User: The target is a polyhydroxyalkanoic acid system family protein from Burkholderiales. Its site is mostly helical, with adjoining loop and strand residues.

Target sequence: MPVLHIRRSHALGLDRARELAARWTAEAEARFGMRCSPQPGEGADIVRFQRSGVQGELRVAADCFSLEARLGLVLGAFAPRIQAEIEANLDQLLAGEAGLPPATP

Starting antibody Fv: VH: EVQLQQSGAELVRPGALVKLSCKASGFSVRVLYIHWVKQRPEQGLEWIGRILAYTGLIIYDPKFQGKASITADTSSNTAYLQLSSLTSEDTAVYYCARRSYGFGRGALAYWGQGTSVTVSS VL: DIQMTQSPASLSVSVGETVTITCRASENINNELAWYQQKQGKSPQLLVYAASNLADGVPSRFSGSGSGTQYSLKINSLQSEDFGNYYCQHGGDNSPWTFGGGTKLEIK

Computed backbone of the complex, before any changes:
């Protein structure tokens, strides 16, 4: 069973990282049918996520995001592409924070 | 556009409870903190706390622990401030506010119009 | 918690003068400081964020400066519409946010 591991450092602090994680996971829920369960903690949050063929965790900290995902057989065949898409999306999200545009409709 | 529309003025008795509302438009209260700020007549600004509705995480200034209760309802896109055991010290204007984006971390760019609460016997 | 000490508490000046308001933090806040203007009966309005960046629509006669524990708001060529209250504010991660005590700016 393929396991993706994706980590990105940032300097947002925990409050802003939580806002980005909330937006990112809300989009995953709306667009991909993901079920996300946030569990806030003292120094970091864990957001557990799952759907058919996918389950994993997003760790939200003051200085990094860490994602682990386990893929079922069908999606596992596309693991490198799925990882690249997640990494590109996360990089875009973090780059946008430095010059974040107004909220879109 | 981003707007924060607050509920109308309240005249309440000592010992009572009041719940103020702050309806957001142009963004979701699920994914951005809503902050609450108190201002007594001819006094400065006091930060009360903030909520992020997605996690249910709330942070209060310690002096408001037990006085204030912050909640949010994502289906109506509304945040609430509840004040209990009201005294004359609670007579104030209460603002809700939201941060700006970008490098303006820690700054409140969007403010509601304020709700006046008057506690009198 | 971080304490914000703002001075002066009040200031009476004439139109056209230059005004400086200061804010001292109890520890290094790494430029996480904002300035607000509040006119009588109105909500606060953001003037400066991140110590030195002007918010959109704020006249260039306003400027913020400082670092570490010491910060200033400067108003050059004071206009009659600049009358009101001014507040500094620190908003940190995972901690209570704090406002300075305020400065009442009165026009002679």
């Amino acid at each position: 069973m393929p396991v993706l591991h994706i980590r990105r450092s940032h300097a947002l602090g925990l409050d802003r990282a939580r806002e980005l994680a909330a937006r990112w996971t809300a989009e995953a829920e709306a667009r991909f049918g993901m079920r996300c369960s946030p569990q806030p903690g003292e120094g970091a949050d864990i957001v557990r996520f799952q759907r058919s063929g996918v389950q994993g965790e997003l760790r939200v900290a003051a200085d990094c995001f860490s994602l682990e995902a386990r893929l079922g057989l069908v999606l596992g065949a596309f693991a490198p592409r799925i990882q690249a898409e997640i990494e590109a999306n996360l990089d875009q999200l973090l780059a946008g924070e430095a010059g974040l545009p107004p909220a879109t409709p | 556009e981003v707007q924060l529309q607050q509920s109308g003025a309240e005249l309440v008795r000592p010992g009572a409870l009041v719940k103020l509302s702050c309806k957001a438009s142009g963004f979701s209260v699920r994914v951005l903190y809503i902050h609450w700020v108190k201002q007594r007549p001819e006094q400065g600004l006091e930060w009360i706390g903030r909520i992020l509705a997605y996690t249910g995480l709330i942070i209060y200034d310690p002096k408001f622990q037990g006085k204030a209760s912050i909640t949010a309802d994502t289906s109506s896109n509304t945040a609430y401030l509840q004040l209990s055991s009201l005294t004359s010290e609670d007579t104030a204007v209460y603002y809700c506010a939201r941060r700006s984006y970008g490098f303006g971390r820690g700054a409140l760019a969007y403010w509601g119009q304020g709700t006046s609460v008057t506690v009198s016997s | 918690d971080i304490q914000m000490t703002q001075s002066p508490a009040s200031l009476s000046v004439s139109v056209g003068e230059t005004v400086t308001i200061t804010c001292r933090a109890s520890e290094n806040i790494n430029n996480e400081l904002a300035w607000y203007q509040q006119k009588q009966g109105k909500s606060p309005q953001l003037l400066v964020y991140a110590a030195s960046n002007l918010a959109d629509g704020v006249p260039s006669r306003f400027s913020g400066s400082g670092s570490g524990t010491q910060y200033s708001l400067k108003i050059n060529s004071l206009q009659s519409e600049d009358f009101g209250n001014y507040y500094c504010q620190h908003g940190g991660d995972n901690s209570p946010w704090t406002f300075g005590g305020g400065t009442k700016l009165e026009i002679k």

How should I read the comparisons?

Model: Every structure and outcome here is computed, and none is measured. Each round makes substitutions in the running best, initially the starting antibody, and is compared with it. Numbering runs sequentially along each chain.

User: The first round puts tyrosine in place of heavy-chain Arg50 and lysine in place of heavy-chain Arg99. These arginines form salt bridges with target Asp15 and Glu19, respectively. What happens?

Model: The pair comes out far behind in the prediction. No reliable pose emerges, so lost charge pairing is only a possible explanation.

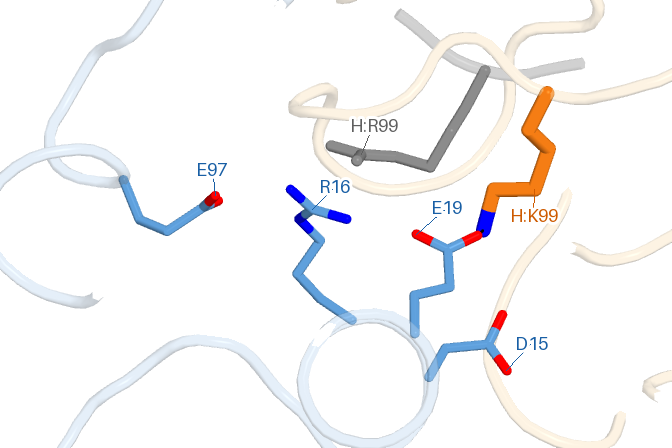
Lysine (orange) in place of heavy-chain Arg99 (gray), with target Asp15, Arg16, Glu19 and Glu97 (blue). Dashes in these pictures mark polar contacts in a single prediction; a bond that most other predictions lack is treated as absent in the text.

User: What about phenylalanine in place of heavy-chain Tyr101, which grazes target Pro102, and tryptophan in place of light-chain Asp93, which hydrogen-bonds to the backbone of target Leu14 and Asp15?

Model: Together they are predicted to diminish binding sharply. The pose is uncertain, though bulky tryptophan may be unable to nestle against that backbone as aspartate does.

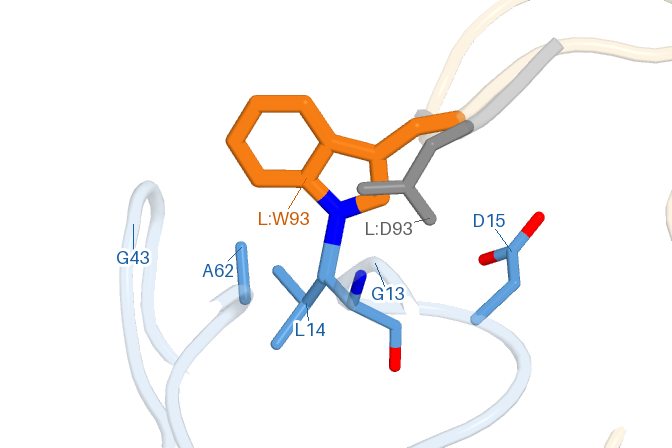
Tryptophan in place of light-chain Asp93, with target Gly13, Leu14 and Asp15.

User: Suppose tyrosine goes in place of light-chain Asp93, with methionine in place of heavy-chain Tyr54, which touches target Ala22 and Pro38 and hydrogen-bonds to Thr25?

Model: That design comes out behind in the prediction. Methionine lies against target Ala22, Thr25, Ala26 and Pro38, while the new tyrosine meets only target Gly13. Losing aspartate's backbone bonds may be the cost, though neither substitution is isolated.

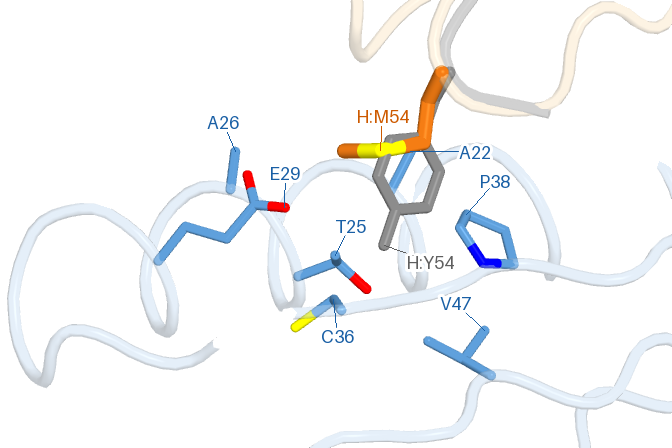
Methionine in place of heavy-chain Tyr54, with target Ala22, Thr25, Ala26 and Pro38.

User: Heavy-chain Leu52 rests against target Arg18. How does methionine in its place fare, alongside glycine in place of heavy-chain Tyr101?

Model: The prediction puts this far behind. Methionine adds target Glu19 and Ala22 to its contacts, and glycine still grazes target Pro102. Crowding or a floppier loop could be responsible.

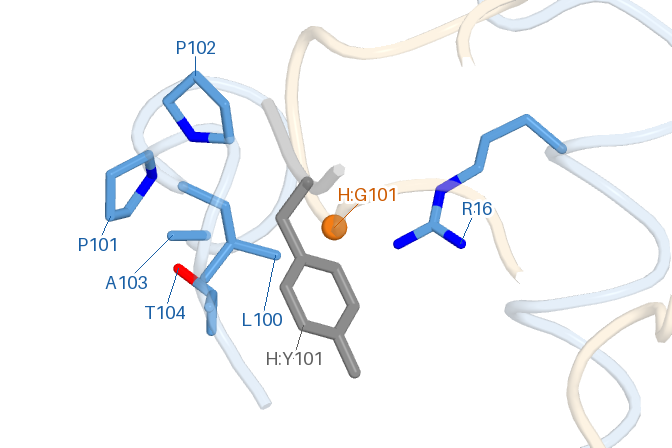
Glycine in place of heavy-chain Tyr101, with target Arg16 and Pro102.

User: And tryptophan alone in place of heavy-chain Tyr33, which touches and hydrogen-bonds to target Asp15 and Glu19?

Model: This is predicted to boost binding and becomes the running best. Tryptophan keeps both contacts and now hydrogen-bonds to the backbone of target Asp15. Its broader ring and NH donor probably suit this stretch of helix.

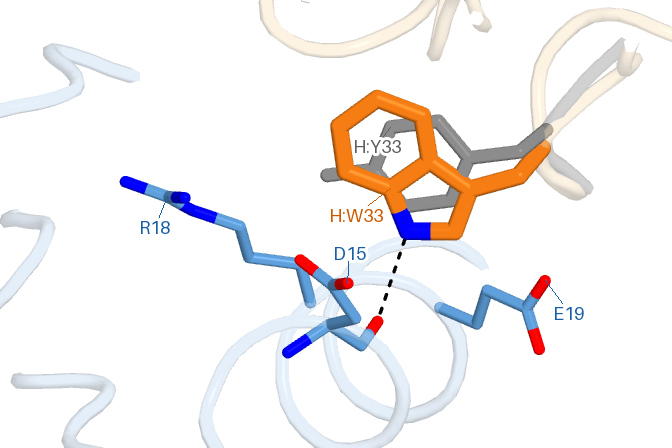
Tryptophan in place of heavy-chain Tyr33, with target Asp15, Arg18 and Glu19.

User: Next come histidine in place of heavy-chain Arg30, which pairs with target Glu29, and leucine in place of heavy-chain Thr55, which skims target Pro38, Pro40 and Asp45. What follows?

Model: Predicted binding is about level, so the running best stays. Leucine settles against those residues and target Arg18, but the salt bridge and some neighboring contacts disappear. Gains and losses may cancel.

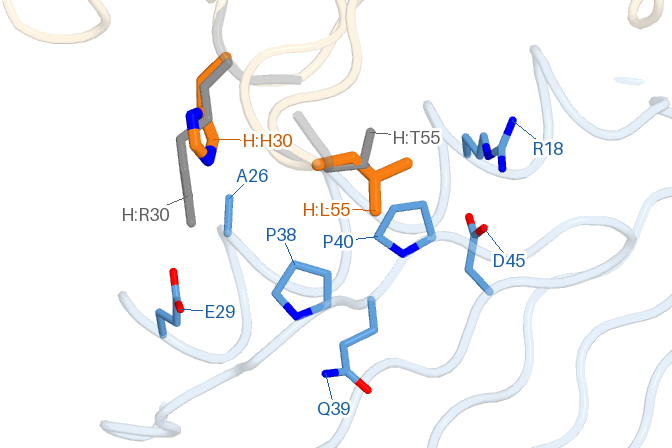
Leucine in place of heavy-chain Thr55 and histidine in place of heavy-chain Arg30, with target Glu29, Pro38 and Pro40.

User: What of isoleucine in place of heavy-chain Tyr101 and asparagine in place of heavy-chain Phe103? The tyrosine now brushes target Arg23 and Glu97, the phenylalanine target Arg16 and Glu97.

Model: The pair comes out ahead in the prediction, and both carry forward. Isoleucine packs against target Arg23, asparagine makes no lasting contact, and the heavy-chain Gly102 backbone gains a hydrogen bond to target Glu97. Shedding two loosely engaged rings may let the loop settle.

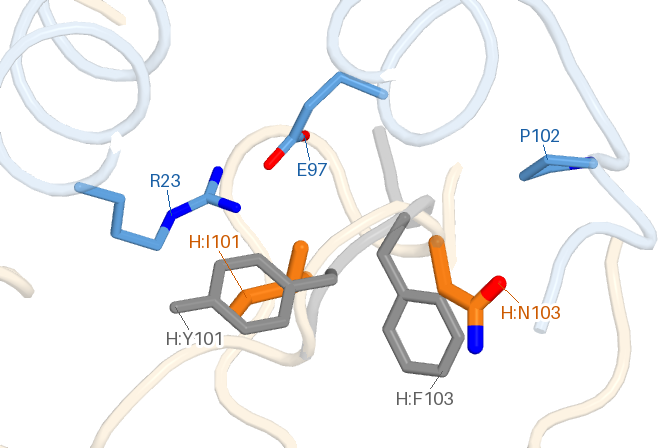
Isoleucine in place of heavy-chain Tyr101 and asparagine in place of heavy-chain Phe103, with target Arg23 and Glu97.

User: Light-chain Asp93 bonds to the target backbone but sits near the like charge of target Asp15. What does glycine in its place do?

Model: It is predicted to diminish binding. Glycine hardly reaches target Asp15, and heavy-chain Arg105 also loses its bonds to the target backbone. Aspartate's hydrogen bonds apparently outweigh the repulsion.

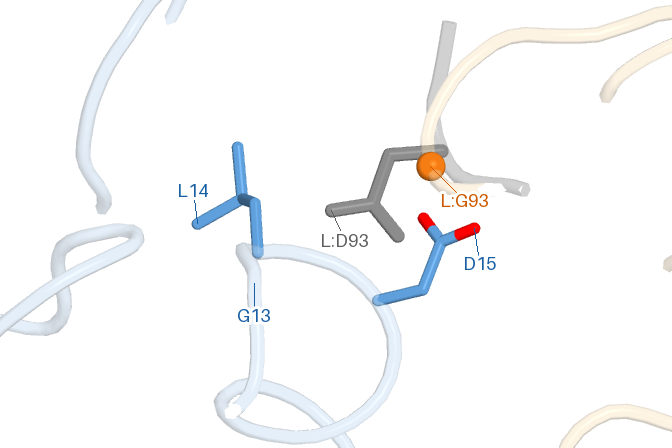
Glycine in place of light-chain Asp93, with target Gly13, Leu14 and Asp15.

User: How about aspartate in place of both heavy-chain Ile101 and Arg105? The first touches target Arg23; the second touches target Arg16 and bonds to the backbone of Ala11 and Leu12.

Model: This round comes out behind in the prediction. Heavy-chain Asp105 forms a salt bridge with target Arg16, but heavy-chain Asp101 has no steady partner, and the loop's backbone bond to target Glu97 goes. The bridge seemingly cannot repay those losses.

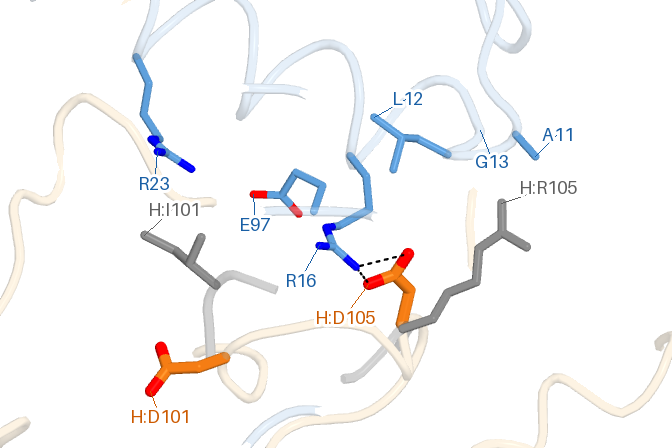
Aspartate in place of heavy-chain Arg105 and Ile101, with target Arg16, Arg23 and Glu97.

User: And leucine in place of heavy-chain Trp33, over target Asp15 and Glu19, with valine in place of heavy-chain Leu52, against target Arg18?

Model: Binding is predicted to diminish. Both smaller residues keep those partners, but the bond to the target Asp15 backbone vanishes and the pose shifts. The larger side chains may help seat the antibody.

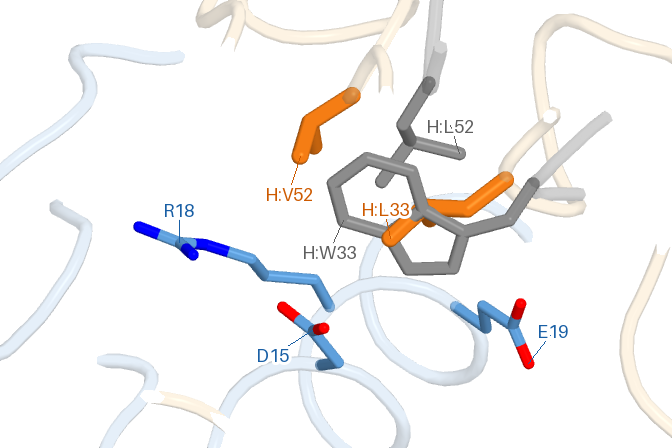
Leucine in place of heavy-chain Trp33 and valine in place of heavy-chain Leu52, with target Asp15, Arg18 and Glu19.

User: What if asparagine goes in place of that same Trp33, with tyrosine in place of heavy-chain Val31, which touches target Ala22 and Arg23?

Model: The design falls far behind in the prediction. Tyrosine additionally reaches target Ala26, and asparagine hydrogen-bonds to target Glu19 but leaves Asp15. Losing the ring's coverage plausibly hurts, though tyrosine may contribute.

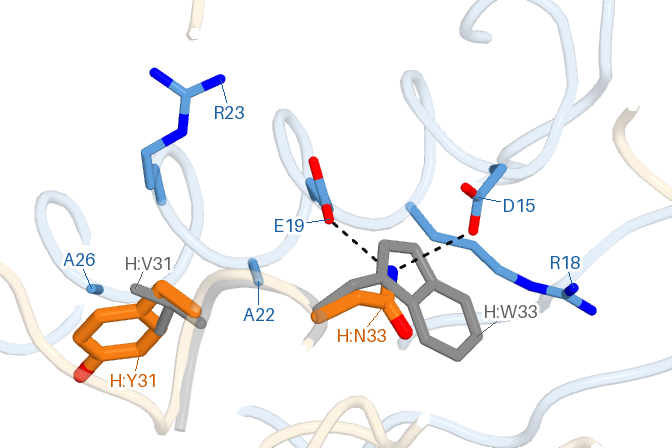
Tyrosine in place of heavy-chain Val31 and asparagine in place of heavy-chain Trp33, with target Asp15, Glu19 and Ala26.

User: Consider tryptophan in place of heavy-chain Tyr54, against target Ala22, Thr25 and Pro38, and leucine in place of heavy-chain Gly102, bonded to target Glu97. What results?

Model: They are predicted to diminish binding greatly. Tryptophan adds target Ala21 and Val47, but leucine loses the backbone bond and heavy-chain Ile101 leaves target Arg23. The loop may need glycine's conformational freedom.

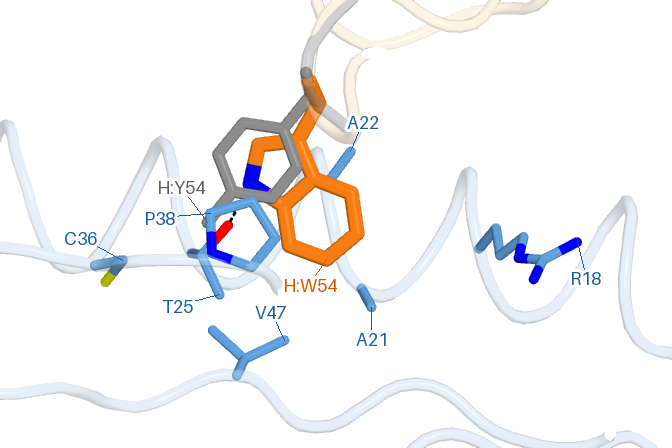
Tryptophan in place of heavy-chain Tyr54, with target Ala21, Thr25, Pro38 and Val47.

User: What about tryptophan in place of the lightly engaged heavy-chain Thr55, and histidine in place of heavy-chain Arg99, now bridging target Glu19 and Glu97?

Model: The prediction is essentially unchanged, and neither is kept. Tryptophan spreads across target Arg18, Pro38, Pro40, Val47 and their neighbors, while histidine hydrogen-bonds to target Arg16. New packing may offset the lost salt bridges.

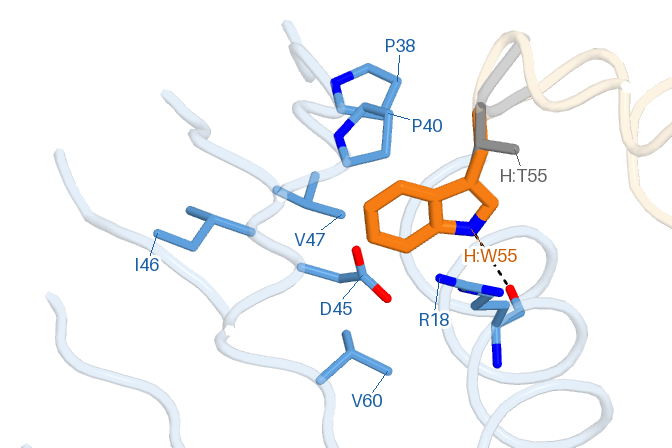
Tryptophan in place of heavy-chain Thr55, with target Arg18, Pro38, Pro40 and Val47.

User: How does tyrosine in place of heavy-chain Leu32, which touches target Glu19, fare with methionine in place of heavy-chain Tyr54, which hydrogen-bonds to target Thr25?

Model: This combination comes out ahead in the prediction and becomes the running best. Tyrosine spans target Glu19 and Arg23, while methionine gives up the hydrogen bond but adds target Ala26. Broader packing along the helix may explain it, without either substitution earning sole credit.

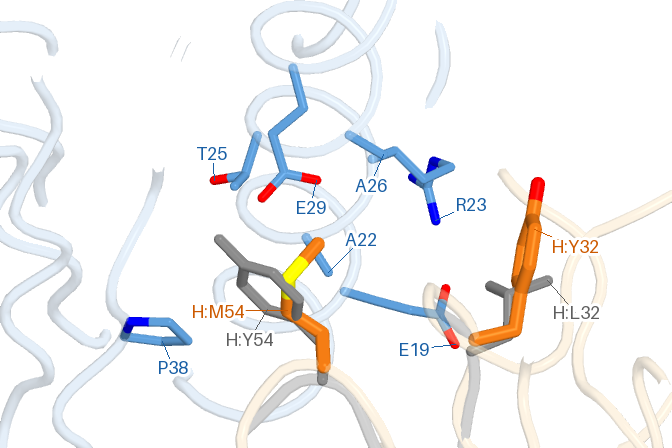
Methionine in place of heavy-chain Tyr54 and tyrosine in place of heavy-chain Leu32, with target Glu19, Arg23 and Ala26.

User: Then phenylalanine in place of that heavy-chain Tyr32, and tyrosine in place of heavy-chain Leu52, beside target Arg18?

Model: In the prediction, these land far behind. Phenylalanine loses target Glu19, while the new tyrosine bonds to the target Arg18 backbone and reaches Glu19 and Ala22. Methionine reaches the same residues from there, hinting that extra bulk fits poorly.

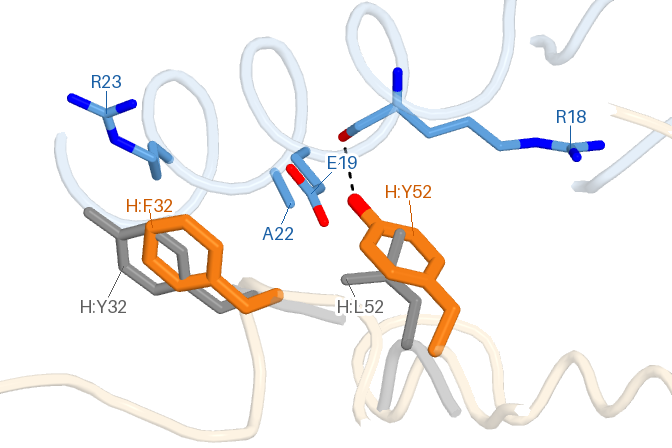
Tyrosine in place of heavy-chain Leu52 and phenylalanine in place of heavy-chain Tyr32, with target Arg18, Glu19 and Arg23.

User: And lysine in place of heavy-chain Tyr32, across target Glu19 and Arg23, with alanine in place of heavy-chain Gly102, target Glu97's partner?

Model: The pair is predicted to diminish binding. Lysine pairs with target Glu19 but approaches the positive Arg23, and alanine loses the backbone bond. Repulsion, a disturbed loop or both could account for it.

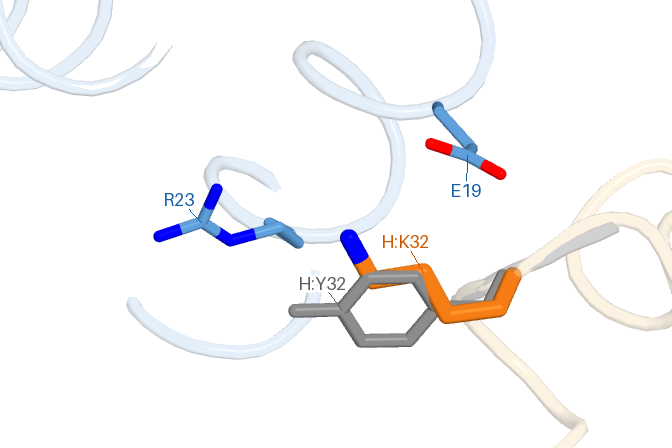
Lysine in place of heavy-chain Tyr32, with target Glu19 and Arg23.

User: Heavy-chain Ile101 now touches target Arg23, Gly96 and Glu97. What about valine in its place, with asparagine in place of light-chain Gly92, which grazes target Asp15?

Model: It is roughly a tie in the prediction, so the running best stands. Valine keeps only target Glu97, and asparagine remains peripheral. Isoleucine's extra reach may matter little.

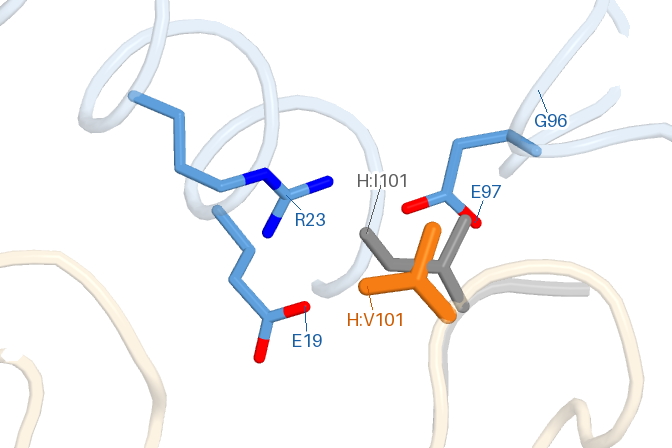
Valine in place of heavy-chain Ile101, with target Arg23, Gly96 and Glu97.

User: What happens with arginine in place of heavy-chain Tyr32, over target Glu19 and Arg23, and glutamine in place of heavy-chain Leu57, against target Arg18 and Pro40?

Model: They come out behind in the prediction. Glutamine keeps those contacts and hydrogen-bonds to target Asp45. Arginine, like lysine, bridges to target Glu19 while close to Arg23, suggesting that this mixed-charge patch disfavors a positive partner.

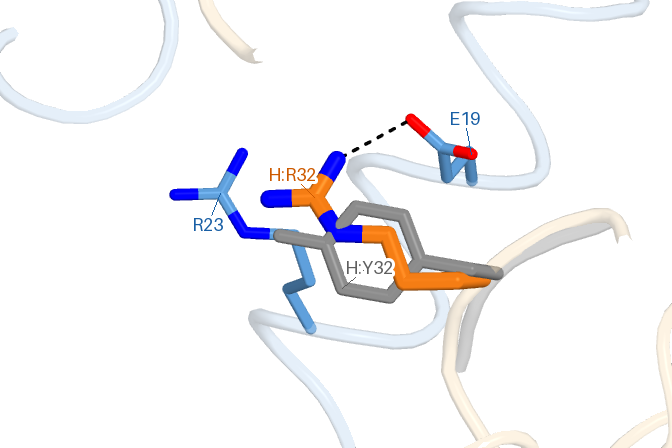
Arginine in place of heavy-chain Tyr32, with target Glu19 and Arg23.

User: Which design is best overall?

Model: The one carrying heavy-chain Tyr32, Trp33, Met54, Ile101 and Asn103, with the light chain unchanged. It comes out far ahead of the start in the prediction, with a confidently modelled interface.

Its sequence: VH: EVQLQQSGAELVRPGALVKLSCKASGFSVRVYWIHWVKQRPEQGLEWIGRILAMTGLIIYDPKFQGKASITADTSSNTAYLQLSSLTSEDTAVYYCARRSIGNGRGALAYWGQGTSVTVSS VL: DIQMTQSPASLSVSVGETVTITCRASENINNELAWYQQKQGKSPQLLVYAASNLADGVPSRFSGSGSGTQYSLKINSLQSEDFGNYYCQHGGDNSPWTFGGGTKLEIK

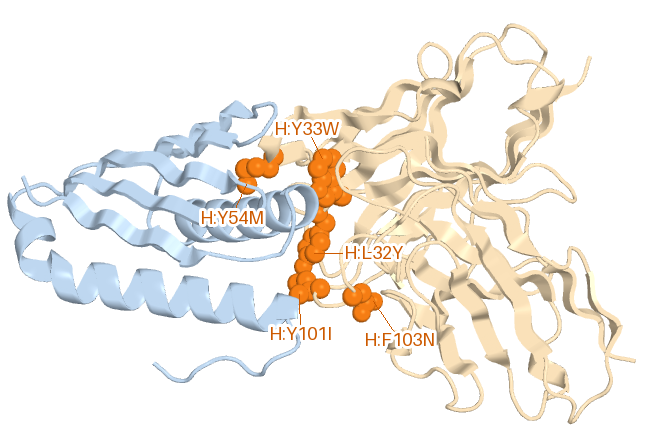
The whole final complex, with the target pale blue, the antibody pale orange and the substituted side chains as orange spheres.

User: What does this target want from a binder?

Model: Along the target helix, the predictions favor aromatic rings with polar groups at heavy-chain 32 and 33, with tryptophan at 33 the only gain shown in isolation. Around them they favor moderately sized hydrophobic residues: heavy-chain Val31, Leu52, Met54 and Leu57, and isoleucine or valine at 101.

They also favor keeping light-chain Asp93 against the backbone of target Leu14 and Asp15, and heavy-chain Gly102 beside target Glu97. Heavy-chain Arg30, Arg50 and Arg99 supply salt bridges, though added packing at heavy-chain 55 may compensate for losing Arg30 or Arg99.

The predictions argue against replacing light-chain Asp93 and, in the heavy chain, against positive charge at 32, smaller residues at 33, extra bulk at 52 and side chains at 102. Most of that evidence comes from paired substitutions, so the individual preferences remain inferences.